The binder covers a mostly helical patch on phosphoglycerate mutase (2,3-diphosphoglycerate-dependent) from Bradyrhizobium, where nonpolar side chains lie among charged ones. It is a 63-residue minibinder that lays two helices against this surface. Every structure and verdict here comes from computation, with no affinity measured.

Target sequence: MNATATPSRAFLFARHGATDWNRDGRFQGRTDNPINDEGIAQAFAIARRLRRMHVDQIVTSPLLRAVKTAEIIAAASATPVAADDDLIAFNYGNLEGQGVTETMRAHGLKTVQDLVSILPPESEPWASVCERVLRCVCRRVADCPQGTVLFVSHDLMMQALSTKLCGRWFTNRYGTPYRFAPTDAGWVVDEIY

Starting binder: MIERLRRIIRRLDRLSYRVATVFYRRAEDRGDEEGKEEVVRAFREVMDVIDDLEDILDELERR

Predicted structure:
Amino acid sequence: MNATATPSRAFLFARHGATDWNRDGRFQGRTDNPINDEGIAQAFAIARRLRRMHVDQIVTSPLLRAVKTAEIIAAASATPVAADDDLIAFNYGNLEGQGVTETMRAHGLKTVQDLVSILPPESEPWASVCERVLRCVCRRVADCPQGTVLFVSHDLMMQALSTKLCGRWFTNRYGTPYRFAPTDAGWVVDEIY
Amino acid sequence: MIERLRRIIRRLDRLSYRVATVFYRRAEDRGDEEGKEEVVRAFREVMDVIDDLEDILDELERR
Repeated sequence: MNATATPSRAFLFARHGATDWNRDGRFQGRTDNPINDEGIAQAFAIARRLRRMHVDQIVTSPLLRAVKTAEIIAAASATPVAADDDLIAFNYGNLEGQGVTETMRAHGLKTVQDLVSILPPESEPWASVCERVLRCVCRRVADCPQGTVLFVSHDLMMQALSTKLCGRWFTNRYGTPYRFAPTDAGWVVDEIY
Repeated sequence: MIERLRRIIRRLDRLSYRVATVFYRRAEDRGDEEGKEEVVRAFREVMDVIDDLEDILDELERR
């Protein structure tokens, strides 16, 4: 993978709708929880905000919460959907299901960066997460020439994109689609209203 | 008058999400794929009406 490659065009990104574990502050990762009622409403809110945009392809994480979010958005606009394993969530292994705050306290951890010390061996290095997400976006945008691609995935996948393209962490919200776009000065990310 | 109408449209928009959510969940819980499609179609029709209303208001503002 070419770590310096960037997508050839602007693309859209949305976080999956909320699950009960999101509401409860639990590590979720690869555990395949469904979206809850709030998550369904958030998927419809994304579809609403995108209604006047032409989206040619939706590419989703294979996890159920992302797939269901993508399906709701797709049904509103009859847009084709494909799953891509490179968009899958971070793997928290045996931490999945545990409360984030409670786990950090129990291990004497003060910051999110401290979590590295307790991550299971199946967790990816951050660089590998960034590589696979960027690879997916670059490939899928190139495969949809002159078209607009919406990616539906997870918080850390968006952070990988914002860090690698825009040079910063970006706090994202449920129910909100975002547009990543190149400019002469670099990449920007903005909410779609 | 236009401002009041825009506020009404925003309230209708928010209500449509809540209604769609309730019926989508019920159809999902029953395994009713046709019901899910009907909910999404109805939601799309409401959004089309909202778009038409917004277009009319935009035209009125230009007068």

All mutations are in the binder. Each mutant is compared with the template, the best design so far, which at first is the starting binder.

## Mutant 1: Y17D+M47Y

Q: Y17, on helix 1, rests against target F44, A45 and R48, and M47, on helix 2, also meets R48. In what direction, if any, would Y17D+M47Y move predicted binding?

A: Downward. D17 forms a salt bridge with target R48, while Y47 hydrogen-bonds to the backbone of target F44 and touches R48 and R51. These gains may not repay the lost nonpolar cover at position 17, though either mutation could be responsible.

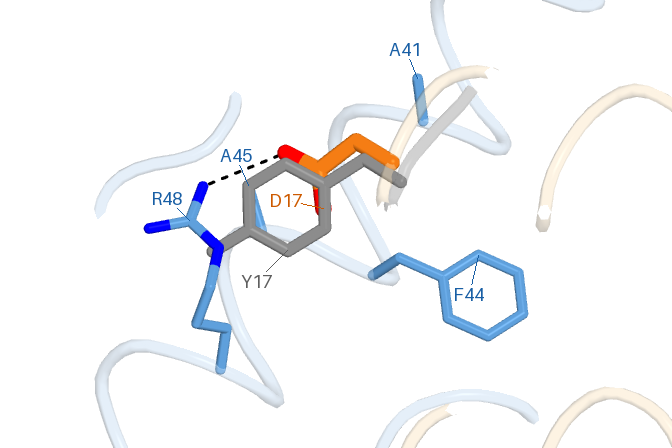
Y17D beside target A41, F44, A45 and R48, with the old side chain gray, the new one orange and target residues blue. These views use one predicted model apiece and draw its polar contacts as dashes; the description keeps to bonds found in a majority of the models.

## Mutant 2: E28R+F43H

Q: E28, on helix 1, pairs with target K68, and F43, on helix 2, leans on target F44. Is E28R+F43H predicted to bind tighter, looser or the same?

A: Much looser. The complex cannot be modelled reliably, so the new contacts are unknown. Arginine might repel target K68, and histidine might be too polar for the contact with target F44.

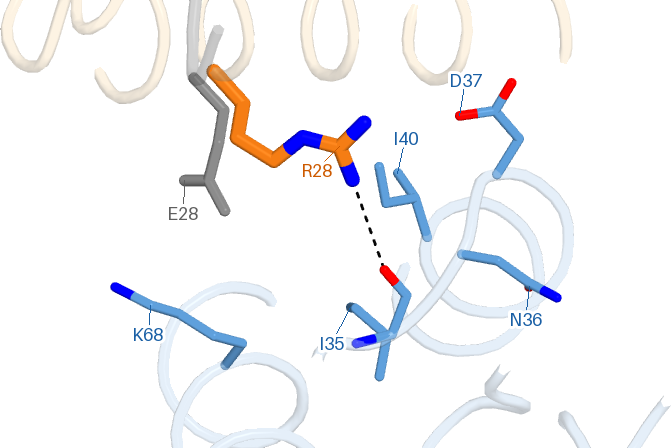
E28R near target D37, I40 and K68.

## Mutant 3: R44K

Q: The binder's R44, on helix 2, lies against target A76. Does R44K make the binder less effective in the prediction?

A: No, about equally effective, so the template stays. Lysine keeps the charge but only grazes target A76, suggesting that this contact contributes little here.

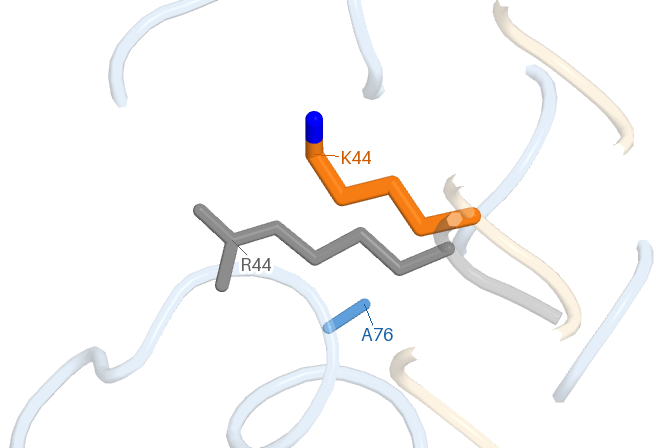
R44K beside target A76.

## Mutant 4: Y24W+D32S

Q: Y24, on helix 1, sits against target I40, F44 and I72, while D32, in the loop, has no lasting target contact. Which way, if at all, would Y24W+D32S move computed binding?

A: Upward, and this becomes the template. W24 keeps the old contacts and extends to target E71 and A75, while S32 stays off the target. Binder K36 gains a salt bridge with target E71, although binder E28 and E33 now lie near that like charge. The broader ring probably covers more nonpolar surface, but this pair does not isolate it.

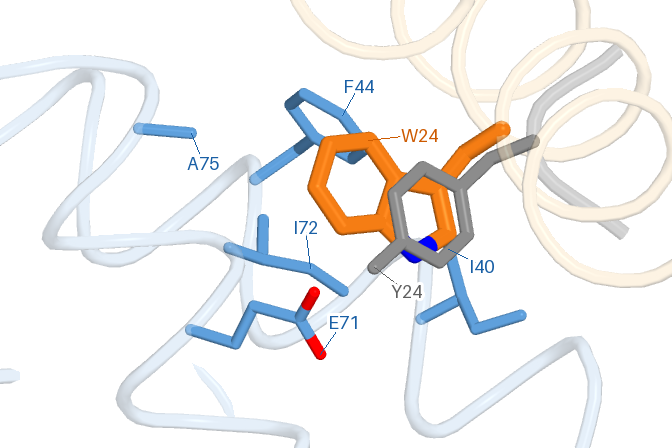
Y24W among target I40, F44, E71, I72 and A75.

## Mutant 5: A20K+M47F

Q: A20, on helix 1, touches target F44, and M47 touches target R48. What is the predicted verdict on A20K+M47F: tighter, looser or the same?

A: Far looser. No dependable binding arrangement emerges, so contacts cannot explain the result. A long, charged lysine may not fit where alanine meets target F44, and a rigid ring at 47 could add crowding.

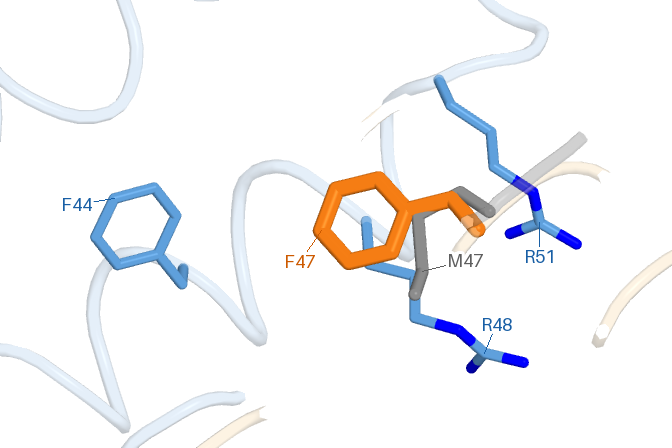
M47F near target F44, R48 and R51.

## Mutant 6: R25K+E54M

Q: R25, on helix 1, pairs with target D37 and touches I40, while E54, on helix 2, only brushes target R48. Is R25K+E54M expected to weaken binding?

A: No, it fares about the same and is not kept. K25 preserves the salt bridge with target D37, and M54 makes no consistent contact. Either positive side chain seems adequate at 25.

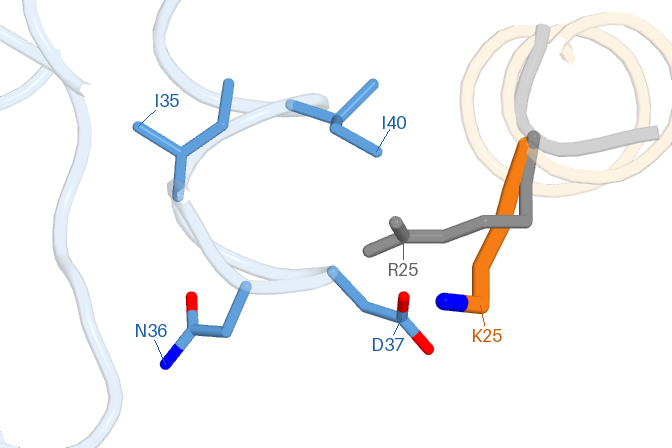
R25K near target D37 and I40.

## Mutant 7: E54D

Q: The template's E54 has only a glancing contact with target R48. In what direction, if any, would E54D shift predicted binding?

A: No direction; it stays about level, and E54 is retained. D54 forms a salt bridge with target R48, but ion pairs near water often yield little, since both partners must shed favorable hydration.

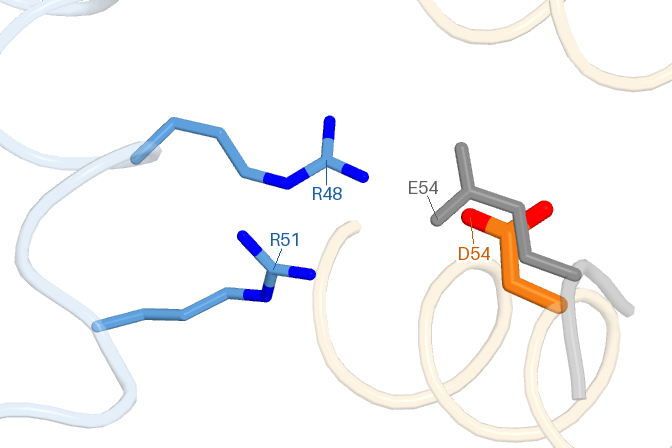
E54D near target R48 and R51.

## Mutant 8: F43I+R44E

Q: Binder F43 rests on target F44, and binder R44 touches target A76 and hydrogen-bonds to its backbone. Is modelled binding tighter, looser or the same with F43I+R44E?

A: Looser. I43 loses steady contact, and E44 merely skims target R51 and A76. Isoleucine probably lacks the ring's reach, and glutamate cannot donate arginine's hydrogen bond. Either loss could matter.

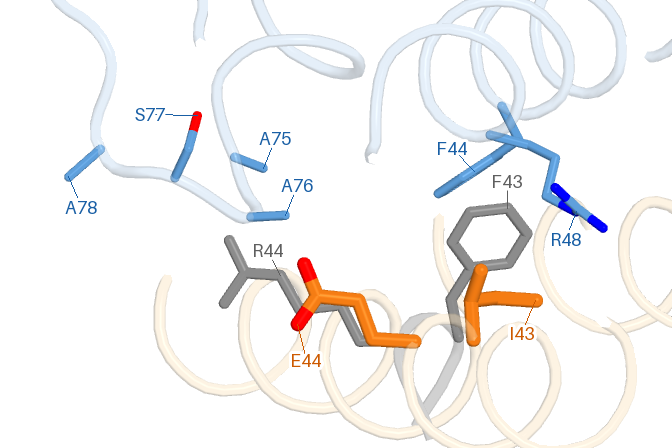
F43I+R44E near target F44, R48, A75 and A76.

## Mutant 9: T21S+W24F

Q: T21, on helix 1, meets target D37 and I40, and W24 spans target I40, F44, E71, I72 and A75. Does T21S+W24F leave the binder less effective in the model?

A: Yes, less effective. S21 hydrogen-bonds to the backbone of target D37 and touches I40 and A41. F24 falls short of target E71 and A75, and binder K36 loses its bridge to E71. The smaller ring is a likely cause, though serine may contribute.

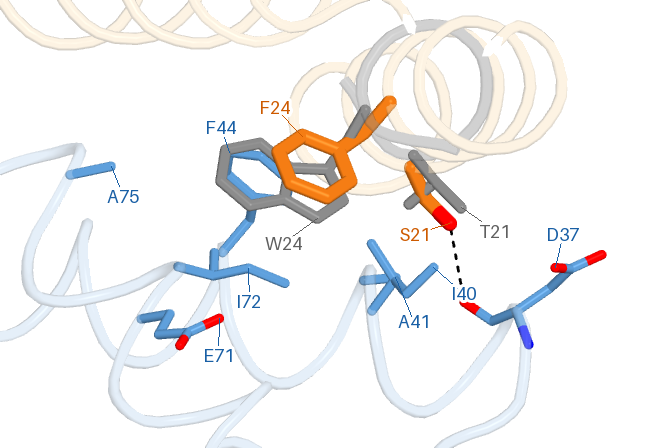
T21S+W24F with target D37, I40, A41, F44, E71, I72 and A75.

## Mutant 10: E28I+M47A

Q: E28 pairs with target K68 but also lies near the negative target E71, and M47 contacts target R48. Where, if anywhere, would E28I+M47A move predicted binding?

A: Nowhere much, and the template stands. I28 has no stable contact, so an attraction and a repulsion vanish together and may cancel. A47 still touches target R48, which binder S16 and F43 now also reach, so methionine's length appears dispensable.

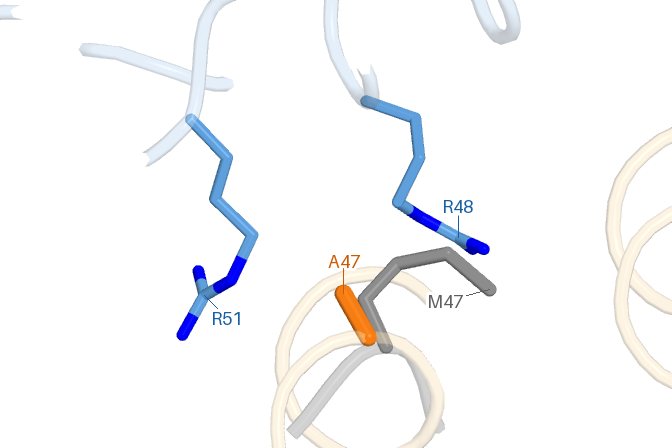
M47A near target R48 and R51.

## Mutant 11: Y17K+F43A

Q: Y17 covers target A41, F44 and A45, and F43 also meets target F44. Should Y17K+F43A bind tighter, looser or the same, by prediction?

A: Looser. K17 keeps only target A45 and brings a positive charge near target R48, while A43 hardly reaches target F44. Uncovering that ring from both helices is a plausible cost, as is the repulsion.

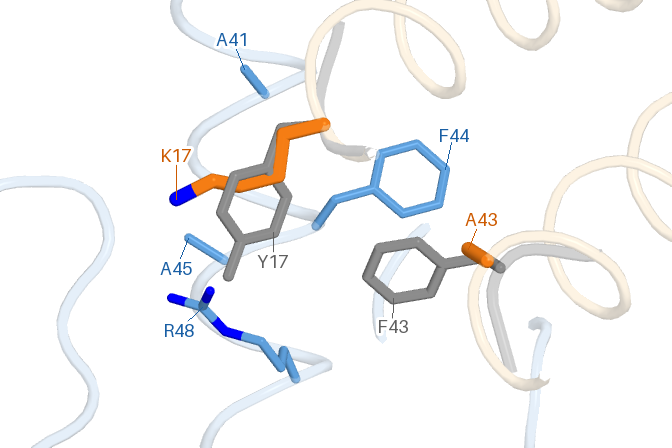
Y17K+F43A near target A41, F44, A45 and R48.

## Mutant 12: F43Y+D51R

Q: F43 lies on target F44, and binder D51, on helix 2, forms salt bridges with target R48 and R51. Does F43Y+D51R reduce computed binding?

A: Yes. Y43 keeps the contact with target F44 and hydrogen-bonds to its backbone. The new arginine touches target R52 but loses the aspartate's bridges, although binder E54 now pairs with target R51 and R52. A positive charge among arginines is the likelier problem, but the tyrosine is not cleared.

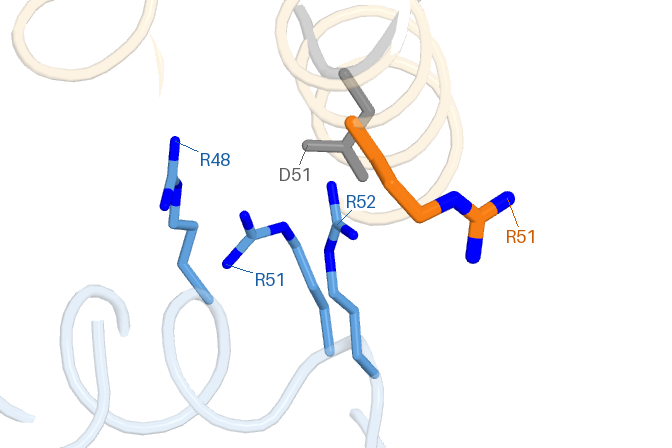
D51R facing target R48, R51 and R52.

## Mutant 13: R25S+V39L

Q: R25 pairs with target D37 and touches I40, while V39, on helix 2, contacts target F44. In what direction, if any, would R25S+V39L move modelled binding?

A: Downward. S25 offers target D37 only a hydrogen bond, and L39, though larger than valine, scarcely meets target F44. Since lysine is tolerated at 25, the missing charge may matter, as may the poorer packing at 39.

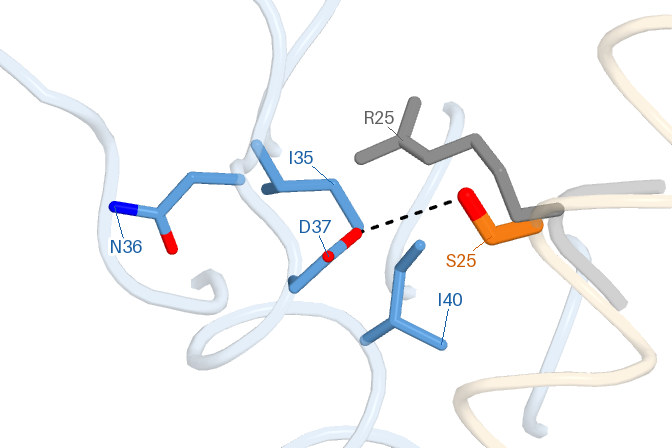
R25S near target D37 and I40.

## Mutant 14: E28L+I50F

Q: E28 sits by target K68 and E71, and I50, on helix 2, just grazes target R48. What is the computed verdict on E28L+I50F: tighter, looser or the same?

A: About the same, so neither mutation is kept. L28 only brushes target I40. F50 settles against target R48, but binder W24 and V40 lose touch with target A75 and A76, respectively. Gains and losses may balance, and the bridge to target K68 again looks optional.

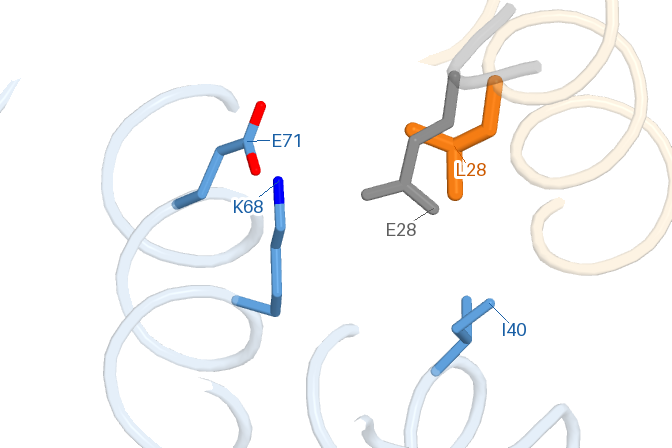
E28L near target I40, K68 and E71.

## Mutant 15: W24Y

Q: W24 lies across target I40, F44, E71, I72 and A75. Is W24Y, with S32 left in place, predicted to make the binder less effective?

A: Yes. Like phenylalanine, tyrosine reaches only target I40, F44 and I72, and the bridge from binder K36 to target E71 disappears. This single reversal isolates tryptophan's benefit, which probably comes from its wider reach.

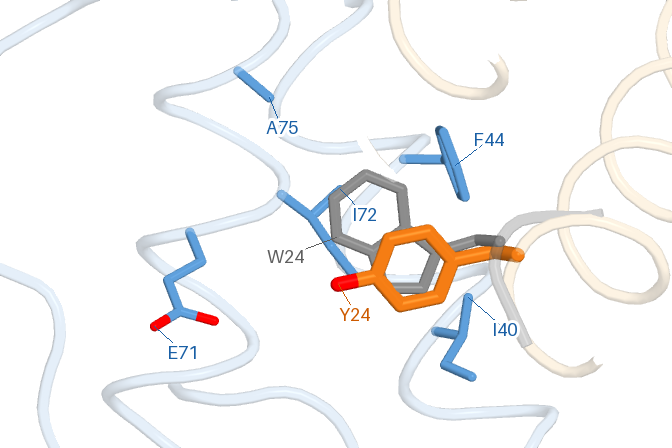
W24Y among target I40, F44, E71, I72 and A75.

## Mutant 16: A20S+R44K

Q: A20 touches target F44, and binder R44 lies against target A76, hydrogen-bonding to its backbone. Which way, if at all, would A20S+R44K move predicted binding?

A: Upward, making this the template. S20 and K44 keep those same contacts, and binder F43 now also meets target R48. R44K alone is neutral on the starting binder, which hints at serine, but the background differs and the contacts offer little explanation.

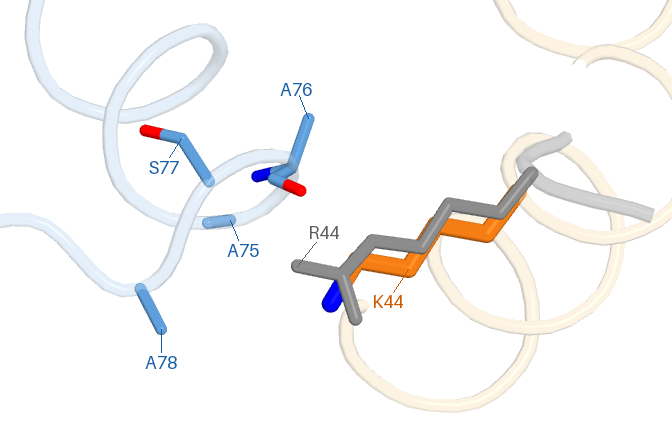
R44K beside target A75, A76, S77 and A78.

## Mutant 17: Y17L

Q: In this template, Y17 contacts target A41, F44, A45 and R48. Is Y17L predicted to bind tighter, looser or the same?

A: Tighter, and it is carried forward. L17 touches only target F44 and A45, so extra contacts do not explain the gain. A compact, nonpolar side chain may fit this spot better than tyrosine, consistent with the poorer mutants carrying aspartate or lysine here.

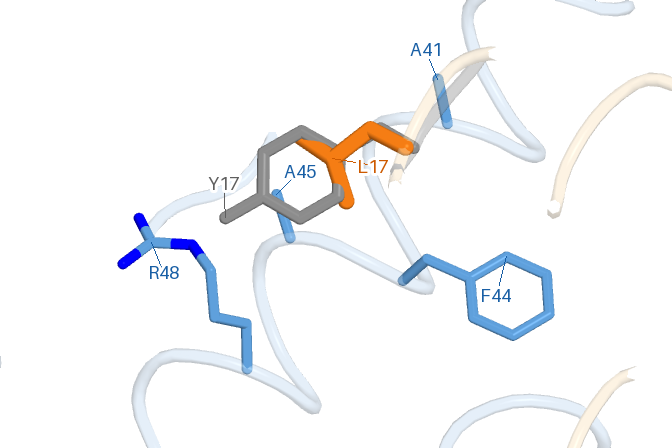
Y17L near target A41, F44, A45 and R48.

## What the target wants

The best design is mutant 17, carrying Y17L+A20S+Y24W+D32S+R44K. Its modelled interface is confident, and its predicted binding is far better than that of the starting binder.

Final binder: MIERLRRIIRRLDRLSLRVSTVFWRRAEDRGSEEGKEEVVRAFKEVMDVIDDLEDILDELERR

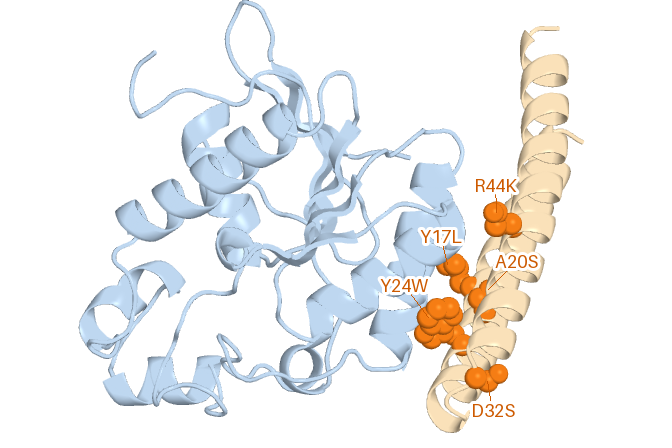
The final complex, with the target pale blue, the binder pale orange and the side chains that differ from the start as orange spheres.

The predictions favor close, largely nonpolar packing around target F44. The firmest choices, each isolated by a single mutation, are leucine at binder position 17 and tryptophan at 24, reaching toward target E71 and A75. A small side chain appears to suit 20, and V39 and F43 complete the cover. Every mutant replacing F43 fares worse, though each also carries another mutation.

Around this center, the predictions favor a positive residue at binder 25 facing target D37, and aspartate at binder 51 facing target R48, R51 and R52, both inferred from paired mutations. Binder positions 28 and 54 accept several side chains, 44 takes arginine or lysine, and 47 can shrink to alanine.

The models argue against smaller rings at binder position 24 and, less certainly, against charge at 17, lysine at 20, aromatic rings at 47 and arginine at 28 or 51. An added salt bridge or hydrogen bond does not by itself ensure tighter predicted binding.